The starting design is an antibody Fv that sits against a putative quinol monooxygenase from Cyanophyceae.

Target sequence: MTVPTMHVVARIVAQAGCEEALRSALLALVEQTRQEPGCIRYDLFQNPADSTEFVTMEEWQDEAAIATHLAGEAVQSALAKCAPLLAKSPEIISYVKISA

Starting design: VH: DVQLQESGPSLVKPSQTLSLTCSVTGDSSGSNLWSWIRKFPGNRLEYMGFVFFNGFTYYNPSLKSRISITRDTSKNQYYLDLNSVTTEDTATYYCANDGGRYWGQGTLVTVSA VL: DIVLTQSPATLSVTPGNSVSLSCRASQSIGSLLHWYQQKSHESPRLLIKYASTLMSGIPSRFSGSGSGTDFTLSINSVETEDFGMYFCQQLYDAPFTFGGGTKLEIK

Folding the sequences together gives this model.
């Protein structure tokens, strides 16, 4: 018996010139996040047409795992490092899969 | 264009809480991060902490047990509370945004018996 | 904490001459360094962001260079309005620390 998983897309945009610093901080976050018990998938993407734009595509066991992650030290450390590098507020949206 | 202005008491007694307000006017729609910084006598600057657009806060570990930064987005105001002050907390306090693009004028707070 | 060491502490210059101010970081910070000017009774003013990007409205006689651990703020043909304090700040890791400052004064 399987419980429906939750998906998250986060869009994160660097200030011009901060792309490499943001990439490095987000890669460190990926490494830490993949070790969390409720994390099924956590992948980082960069837009090839706009190097300032990054997206995470995530799958979590349930909403409780997402809430634990967002409150956790890995996200907190990443925000402390990344906050001054961002051009705009991150956009974080949760989804449920509706296709088979 | 954004304007920031600090307000609060200029004199605080030791052991009390220092409470300051940063009032923001102008177009702040692009701002993500609001910081508090202080300048001690002798021109030493110390980064105290920030509040991020989503309410996340960071506090300098040197102040972590004493500092609180909060906000009221409906008033476009940001607040600093520093507990249990001593004479060593005497400084000019600034609020700033966007990694230092805009600063308030600063307010001198003296901690004295 | 990342320590920024600014040198010299005081720099005396005759207007019209050029100067360079140094900021050294205790570890590599890439290019994540800002330069500020603070005149008496004023707030800090951001001159250079990310080591080398001149802020809008700042005179072109100001420039920044460096990466990693060693950074330089240069002022070509110093003007009387340039005297005051200069600070560097790193944005690499919180707390986002400042250097001790360089006082630029008239010779």
């Amino acid at each position: 018996m399987t419980v429906p998983t939750m998906h998250v897309v986060a869009r994160i945009v660097a200030q011009a010139g901060c792309e490499e610093a943001l990439r490095s901080a987000l890669l460190a976050l990926v490494e830490q996040t993949r070790q969390e018990p409720g994390c099924i998938r956590y992948d980082l993407f960069q837009n090839p047409a706009d190097s300032t734009e990054f997206v995470t595509m995530e799958e979590w066991q349930d909403e409780a795992a997402i809430a634990t992650h967002l409150a956790g030290e890995a996200v907190q450390s990443a925000l402390a490092k990344c906050a001054p590098l961002l051009a705009k507020s991150p956009e974080i949206i949760s989804y449920v899969k509706i296709s088979a | 264009d954004v304007q920031l202005q600090e307000s609060g008491p200029s004199l605080v007694k030791p052991s009390q809480t220092l409470s300051l307000t940063c009032s923001v006017t102008g177009d702040s729609s692009g701002s993500n991060l609001w910081s508090w910084i202080r300048k001690f006598p002798g021109n030493r600057l110390e980064y105290m902490g920030f509040v991020f657009f989503n309410g996340f806060t960071y506090y300098n570990p040197s102040l972590k047990s004493r500092i609180s930064i909060t906000r009221d987005t409906s008033k476009n105001q940001y607040y600093l509370d520093l507990n249990s002050v001593t004479t060593e907390d005497t400084a000019t306090y600034y609020c700033a945004n966007d990694g230092g693009r805009y600063w308030g004028q600063g307010t001198l707070v003296t901690v004295s018996a | 904490d990342i320590v920024l060491t600014q040198s010299p502490a005081t720099l005396s210059v005759t207007p019209g001459n050029s100067v360079s101010l140094s900021c050294r970081a205790s570890q590599s910070i890439g290019s994540l360094l800002h330069w500020y000017q603070q005149k008496s009774h004023e707030s800090p003013r951001l001159l250079i962001k990310y080591a080398s990007t001149l802020m809008s409205g700042i005179p072109s006689r100001f420039s920044g260079s460096g990466s990693g651990t060693d950074f330089t703020l240069s002022i070509n043909s110093v003007e009387t309005e340039d005297f005051g304090m200069y600070f560097c700040q790193q944005l690499y890791d919180a707390p986002f620390t400042f250097g001790g400052g360089t006082k630029l004064e008239i010779k």

Residues are numbered sequentially along each chain, not by an antibody scheme. The design grips a largely nonpolar target helix and the loop after it. Heavy-chain Leu33, Phe50, Phe52, Phe53, Phe56 and Tyr58 cover target residues between Gln76 and Pro90, while heavy-chain Asn32 hydrogen-bonds to target Ser89. Light-chain Leu91 and Phe96 meet target Pro84, and light-chain Leu32 and Tyr50 reach target Ala21 and Gln15, respectively. All structures and binding changes here come from a model's predictions, not from measurement.

## Round 1: CDR-H2

Q: Is heavy-chain tyrosine 58 to isoleucine predicted to leave binding unchanged?

A: Yes, about unchanged. Tyrosine rests on target Ala80, whereas isoleucine only grazes Ala80 and Gln76, and heavy-chain Phe50 also loses Ala80. The ring seems dispensable, but the starting design remains the running best.

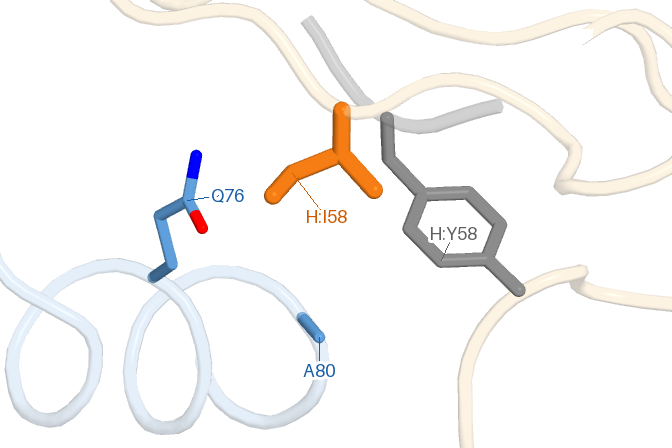
Heavy-chain tyrosine 58 to isoleucine beside target Gln76 and Ala80, with the old side chain gray, the new one orange and target residues blue. Only one of the repeated predictions is pictured each time, with dashes for its possible hydrogen bonds; a bond that most other predictions lack is treated as absent in the text.

## Round 2: CDR-H1 and CDR-L1

Q: What happens to predicted affinity with heavy-chain asparagine 32 to aspartate plus light-chain glycine 30 to leucine?

A: It rises, and both mutations carry forward. Leucine gives a nonpolar contact with target Ala21, which glycine does not reach. Aspartate trades asparagine's contacts with target Lys88 and Ser89 for a bond from its own backbone to Ser89. Neighboring heavy-chain Ser31 picks up target Ala87 and Lys88. Neither mutation can be credited alone.

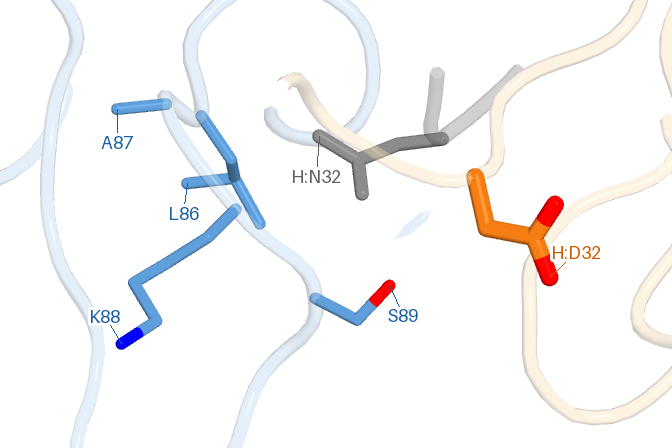
Heavy-chain asparagine 32 to aspartate beside target Leu86, Ala87, Lys88 and Ser89.

## Round 3: CDR-H1

Q: Would heavy-chain serine 31 to leucine be expected to bind less well than the running best?

A: Yes, less well. Serine lies against target Lys88 and shares a backbone hydrogen bond with Ala87. Leucine keeps neither, and new bonds from heavy-chain Asp32 to target Ser89 apparently do not compensate.

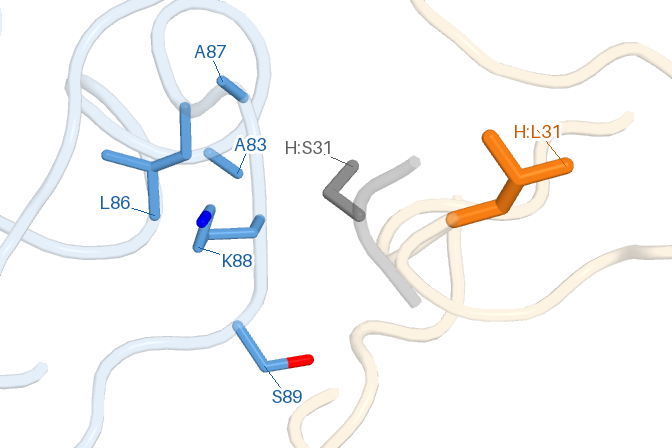
Heavy-chain serine 31 to leucine near target Ala87, Lys88 and Ser89.

## Round 4: CDR-L3

Q: Is the light-chain leucine 91 to arginine variant a stronger predicted binder?

A: No, it is modelled as far weaker. Leucine sits against target Pro84, while with arginine the model cannot place the antibody reliably. A long, charged side chain probably suits this nonpolar spot poorly.

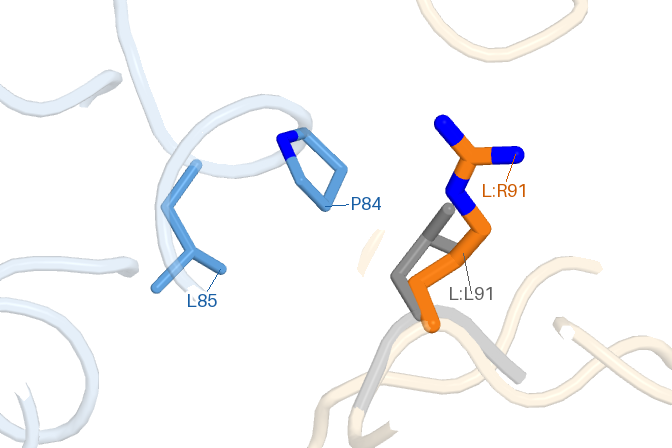
Light-chain leucine 91 to arginine near target Pro84 and Leu85.

## Round 5: CDR-L3

Q: By the model's estimate, does light-chain alanine 94 to proline strengthen, weaken or preserve binding?

A: Strengthens, by this estimate, giving a new running best. Alanine just brushes target Ala80, whereas proline nestles against Ala80 and Lys81. Its compact ring may both fit the helix surface and stiffen the antibody loop. The gain comes although heavy-chain Ser31 loses its target contacts and heavy-chain Asp32 loses the bond from its backbone.

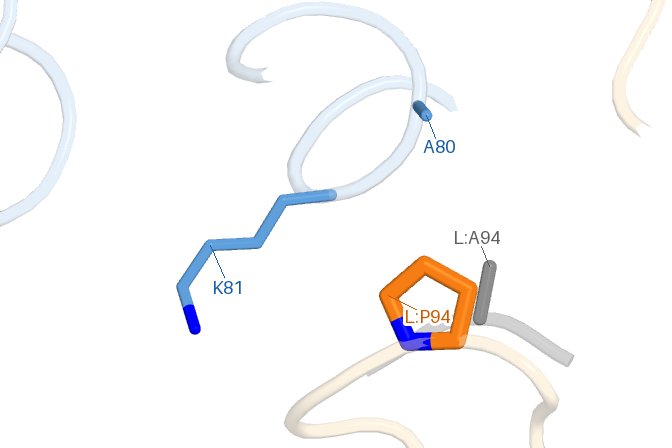
Light-chain alanine 94 to proline beside target Ala80 and Lys81.

## Round 6: CDR-H1

Q: Does heavy-chain serine 31 to aspartate leave modelled binding unchanged?

A: Yes, essentially, and serine stays. It now has no lasting hold on the target, and aspartate only skims target Ala87 and Lys88. The opposite charges come close without forming a salt bridge.

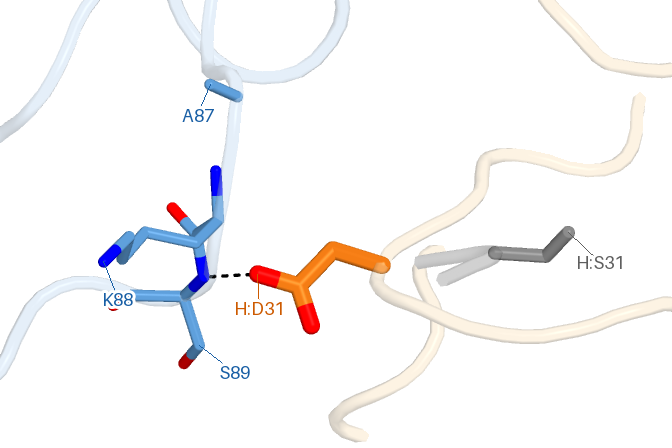
Heavy-chain serine 31 to aspartate near target Ala87, Lys88 and Ser89.

## Round 7: CDR-H2

Q: What does heavy-chain phenylalanine 56 to leucine do to computed affinity?

A: Computed affinity holds steady, and phenylalanine stays. Both side chains cover target Gln76, Leu79 and Ala80, suggesting that nonpolar bulk matters more here than an aromatic ring.

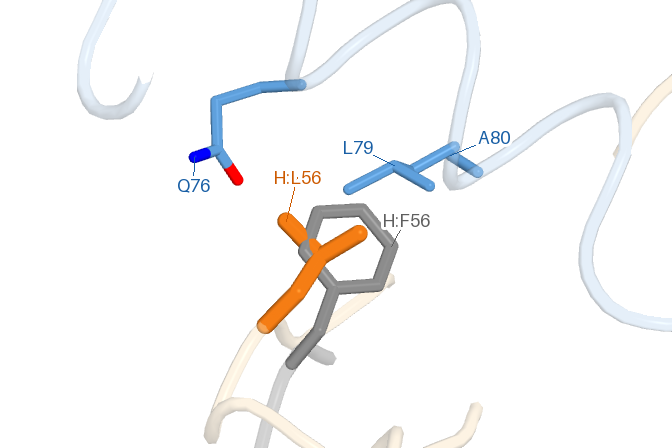
Heavy-chain phenylalanine 56 to leucine beside target Gln76, Leu79 and Ala80.

## Round 8: CDR-H1

Q: Would heavy-chain aspartate 32 to tyrosine bind less well than the running best in the model?

A: No, it is predicted to bind about as well, and aspartate stays. Aspartate hydrogen-bonds to the backbone of target Ser89, while the longer tyrosine bonds to target Gln15 instead. One polar link may substitute for the other.

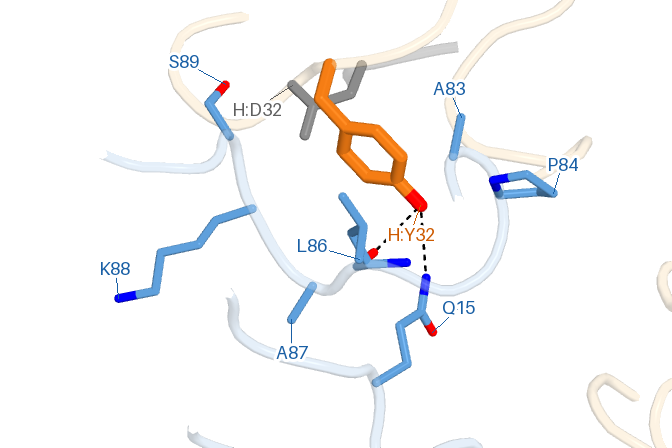
Heavy-chain aspartate 32 to tyrosine with target Gln15, Ser89 and nearby residues.

## Round 9: CDR-H2

Q: Does heavy-chain phenylalanine 50 to tryptophan make a stronger computed binder?

A: No, the prediction is weaker. Phenylalanine contacts target Ala83, and tryptophan spreads onto Leu79 and Ala80 too, while heavy-chain Phe56 loses Ala80. The larger ring may crowd its neighbors, so wider contact need not mean better fit.

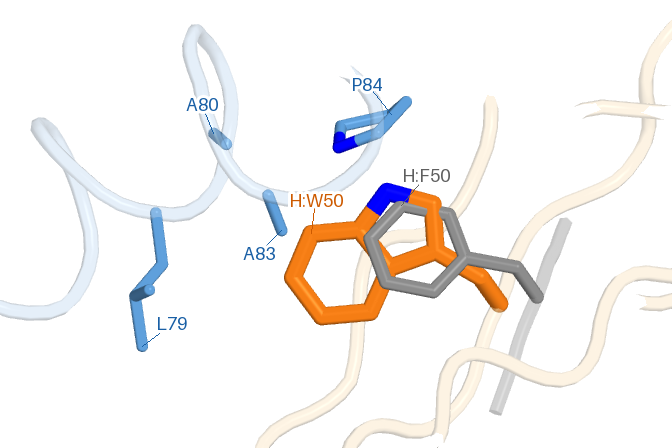
Heavy-chain phenylalanine 50 to tryptophan beside target Leu79, Ala80, Ala83 and Pro84.

## Round 10: CDR-H2

Q: What is the best estimate for heavy-chain tyrosine 58 to proline: is binding strengthened, weakened or preserved?

A: Weakened, by this estimate. Proline lies more closely against target Ala80 than tyrosine now does, so the contacts do not explain the drop. Since isoleucine is tolerated, proline's constraint on the backbone may be responsible.

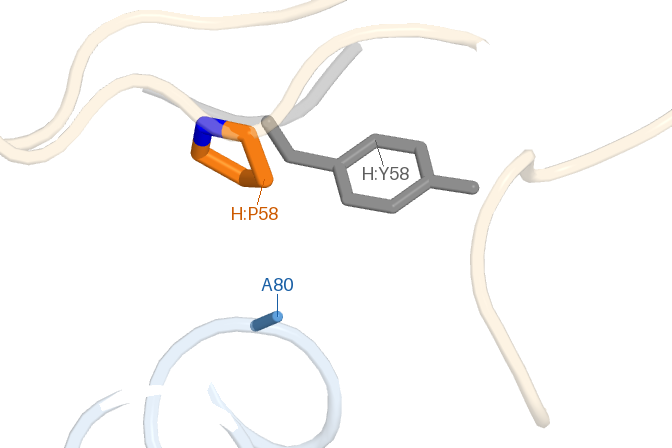
Heavy-chain tyrosine 58 to proline beside target Ala80.

## Round 11: CDR-H1

Q: On the current running best, does heavy-chain serine 31 to leucine leave predicted binding unchanged?

A: Yes, about unchanged, and serine stays. Neither residue engages the target. Unlike in round 3, serine has no contacts to lose, which suggests that a mutation's cost depends on the surrounding design.

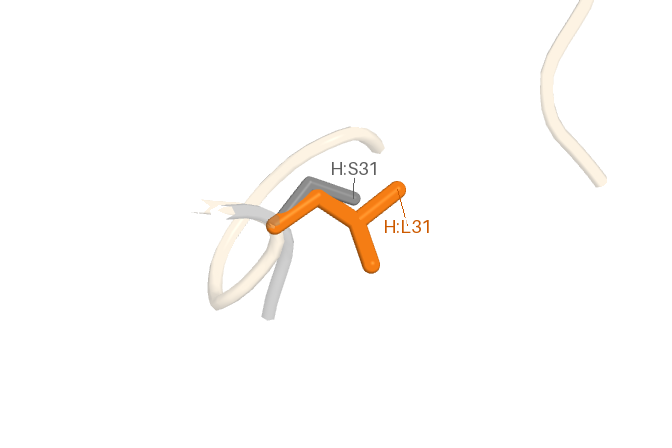
Heavy-chain serine 31 to leucine, with no target residue close enough to draw.

## Round 12: CDR-H1 and CDR-L3

Q: What happens to modelled affinity with heavy-chain leucine 33 to glycine plus light-chain phenylalanine 96 to alanine?

A: It falls sharply. Leucine covers target Ala83 and Pro84, phenylalanine also meets Pro84, and neither replacement reaches the target. Together they probably hollow out the center of the interface, though their separate effects are unknown.

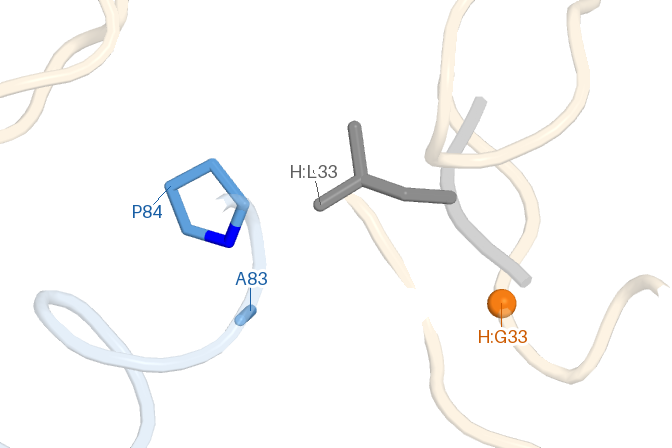
Heavy-chain leucine 33 to glycine beside target Ala83 and Pro84.

## Round 13: CDR-H1

Q: Is heavy-chain aspartate 32 to alanine expected to bind less well than the running best?

A: Yes, less well. Alanine gives up the hydrogen bond to the backbone of target Ser89 and makes only glancing contact with Lys88 and Ser89. Taken with the tyrosine result, this suggests the position benefits from a side chain that can hydrogen-bond.

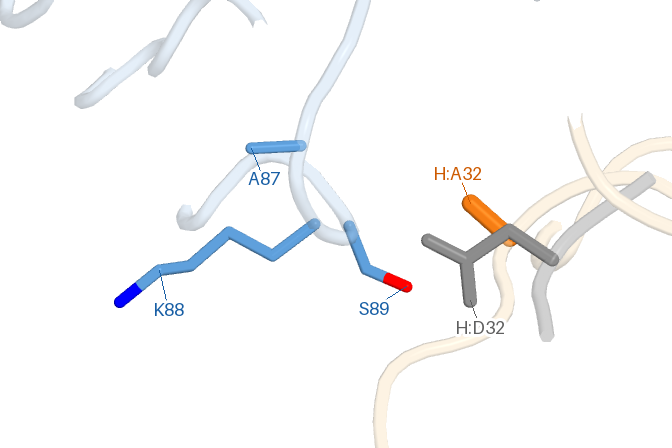
Heavy-chain aspartate 32 to alanine near target Ala87, Lys88 and Ser89.

## Round 14: CDR-H2

Q: Is the heavy-chain phenylalanine 50 to isoleucine variant predicted to be a stronger binder?

A: No, a weaker one. Isoleucine hardly reaches target Ala83, where phenylalanine rests, and heavy-chain Leu33 slips off target Pro84. With tryptophan also faring worse, the site seems to favor phenylalanine's size and shape.

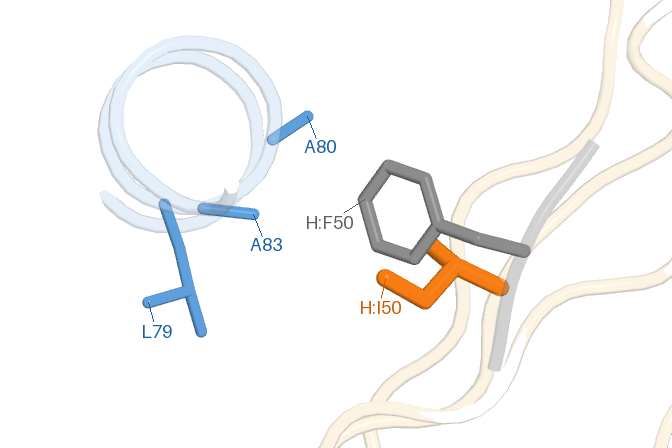
Heavy-chain phenylalanine 50 to isoleucine near target Leu79, Ala80 and Ala83.

## Round 15: CDR-L1

Q: Is light-chain leucine 32 to serine estimated to strengthen, weaken or preserve binding?

A: The estimate is that binding weakens. Leucine leans on target Leu85, whereas small, polar serine only brushes Leu85 and Ala21. Light-chain Tyr50 and Leu91 gain contacts nearby, but these apparently cannot replace the lost nonpolar cover.

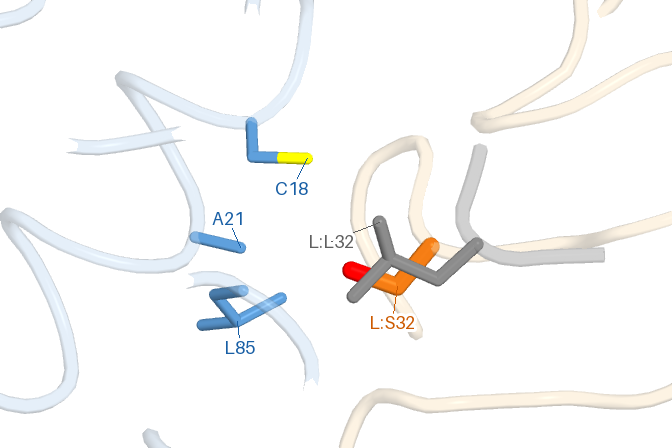
Light-chain leucine 32 to serine near target Cys18, Ala21 and Leu85.

## Round 16: CDR-L3

Q: Does light-chain proline 94 to tyrosine leave computed binding unchanged?

A: No, computed binding drops steeply. Proline fits against target Ala80 and Lys81, but the tyrosine variant yields no trustworthy arrangement of the complex. A site that accepts alanine and prefers proline may lack room for so large a ring.

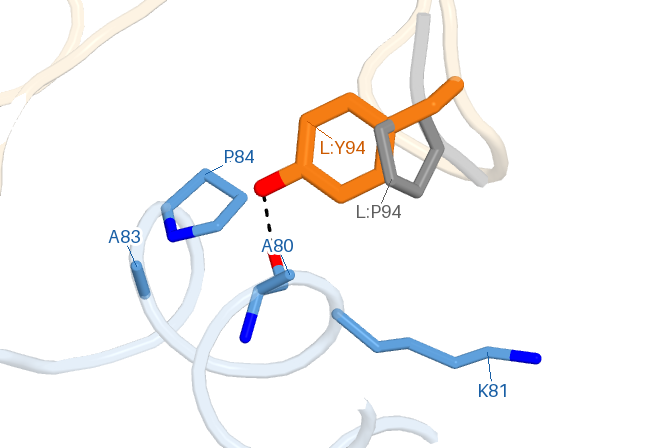
Light-chain proline 94 to tyrosine near target Ala80, Lys81, Ala83 and Pro84.

## Round 17: CDR-L2

Q: How does predicted affinity respond to light-chain tyrosine 50 to histidine?

A: It rises, and histidine joins the running best. Tyrosine at this stage contacts target Cys18, while histidine contacts both Cys18 and Gln15. The smaller polar ring may settle more easily against this target loop.

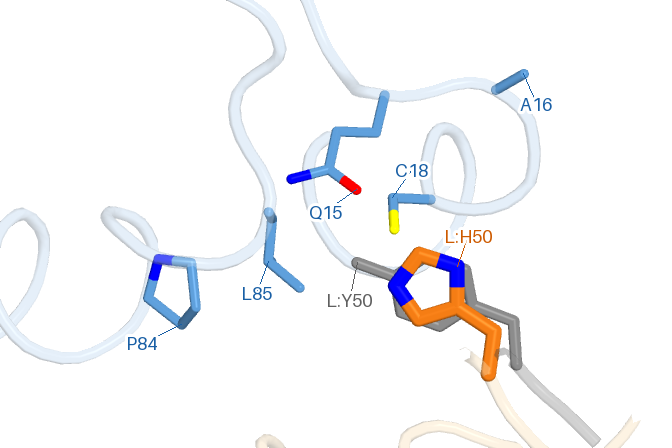
Light-chain tyrosine 50 to histidine near target Gln15, Ala16, Cys18, Pro84 and Leu85.

## Round 18: CDR-H2

Q: Would heavy-chain asparagine 54 to arginine be predicted to bind less well than the running best?

A: No, better, and the mutation is kept. Asparagine makes no consistent target contact, while arginine hydrogen-bonds to the backbone of target Ile92, in a strand. Its length probably lets it add an anchor at the rim, although heavy-chain Phe56 loses target Ala80.

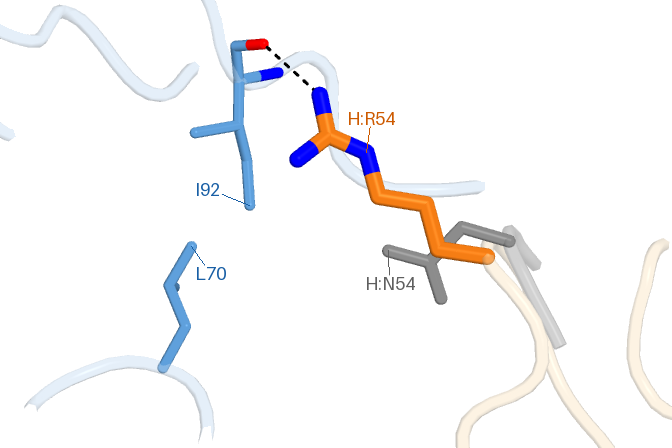
Heavy-chain asparagine 54 to arginine near target Leu70 and Ile92.

## What the target wants

The best design overall is the round 18 variant, predicted to bind far better than the start, with a confidently modelled interface. It carries heavy-chain Asp32 and Arg54 and light-chain Leu30, His50 and Pro94.

Final design: VH: DVQLQESGPSLVKPSQTLSLTCSVTGDSSGSDLWSWIRKFPGNRLEYMGFVFFRGFTYYNPSLKSRISITRDTSKNQYYLDLNSVTTEDTATYYCANDGGRYWGQGTLVTVSA VL: DIVLTQSPATLSVTPGNSVSLSCRASQSILSLLHWYQQKSHESPRLLIKHASTLMSGIPSRFSGSGSGTDFTLSINSVETEDFGMYFCQQLYDPPFTFGGGTKLEIK

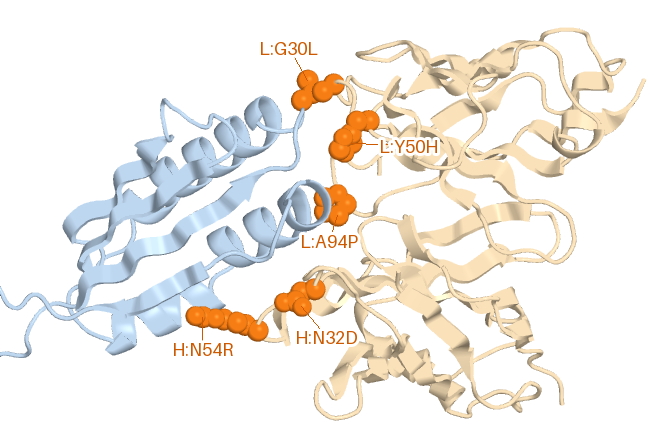
The final complex, with the target pale blue, the binder pale orange and side chains that differ from the start as orange spheres.

The predictions favor a snug nonpolar center around target Ala83 and Pro84, supplied by heavy-chain Leu33 and Phe50 and light-chain Leu91 and Phe96. Light-chain Leu32 and Leu30 extend this cover to target Leu85 and Ala21, and compact light-chain Pro94 suits target Ala80 and Lys81. Heavy-chain Phe52 and Phe53 cover target Pro90, and light-chain Asp93 forms a salt bridge with target Lys81, though none of these is tested by mutation. Heavy-chain positions 56 and 58 accept leucine and isoleucine, respectively.

At the rim, the predictions favor polar groups that reach a partner: a hydrogen-bonding side chain at heavy-chain 32, arginine at heavy-chain 54 for the backbone of target Ile92, and histidine at light-chain 50 beside target Gln15 and Cys18. They argue against arginine at light-chain 91, tyrosine at light-chain 94, proline at heavy-chain 58, a larger or smaller residue at heavy-chain 50, and stripping away the side chains that cover target Ala83, Pro84 and Leu85.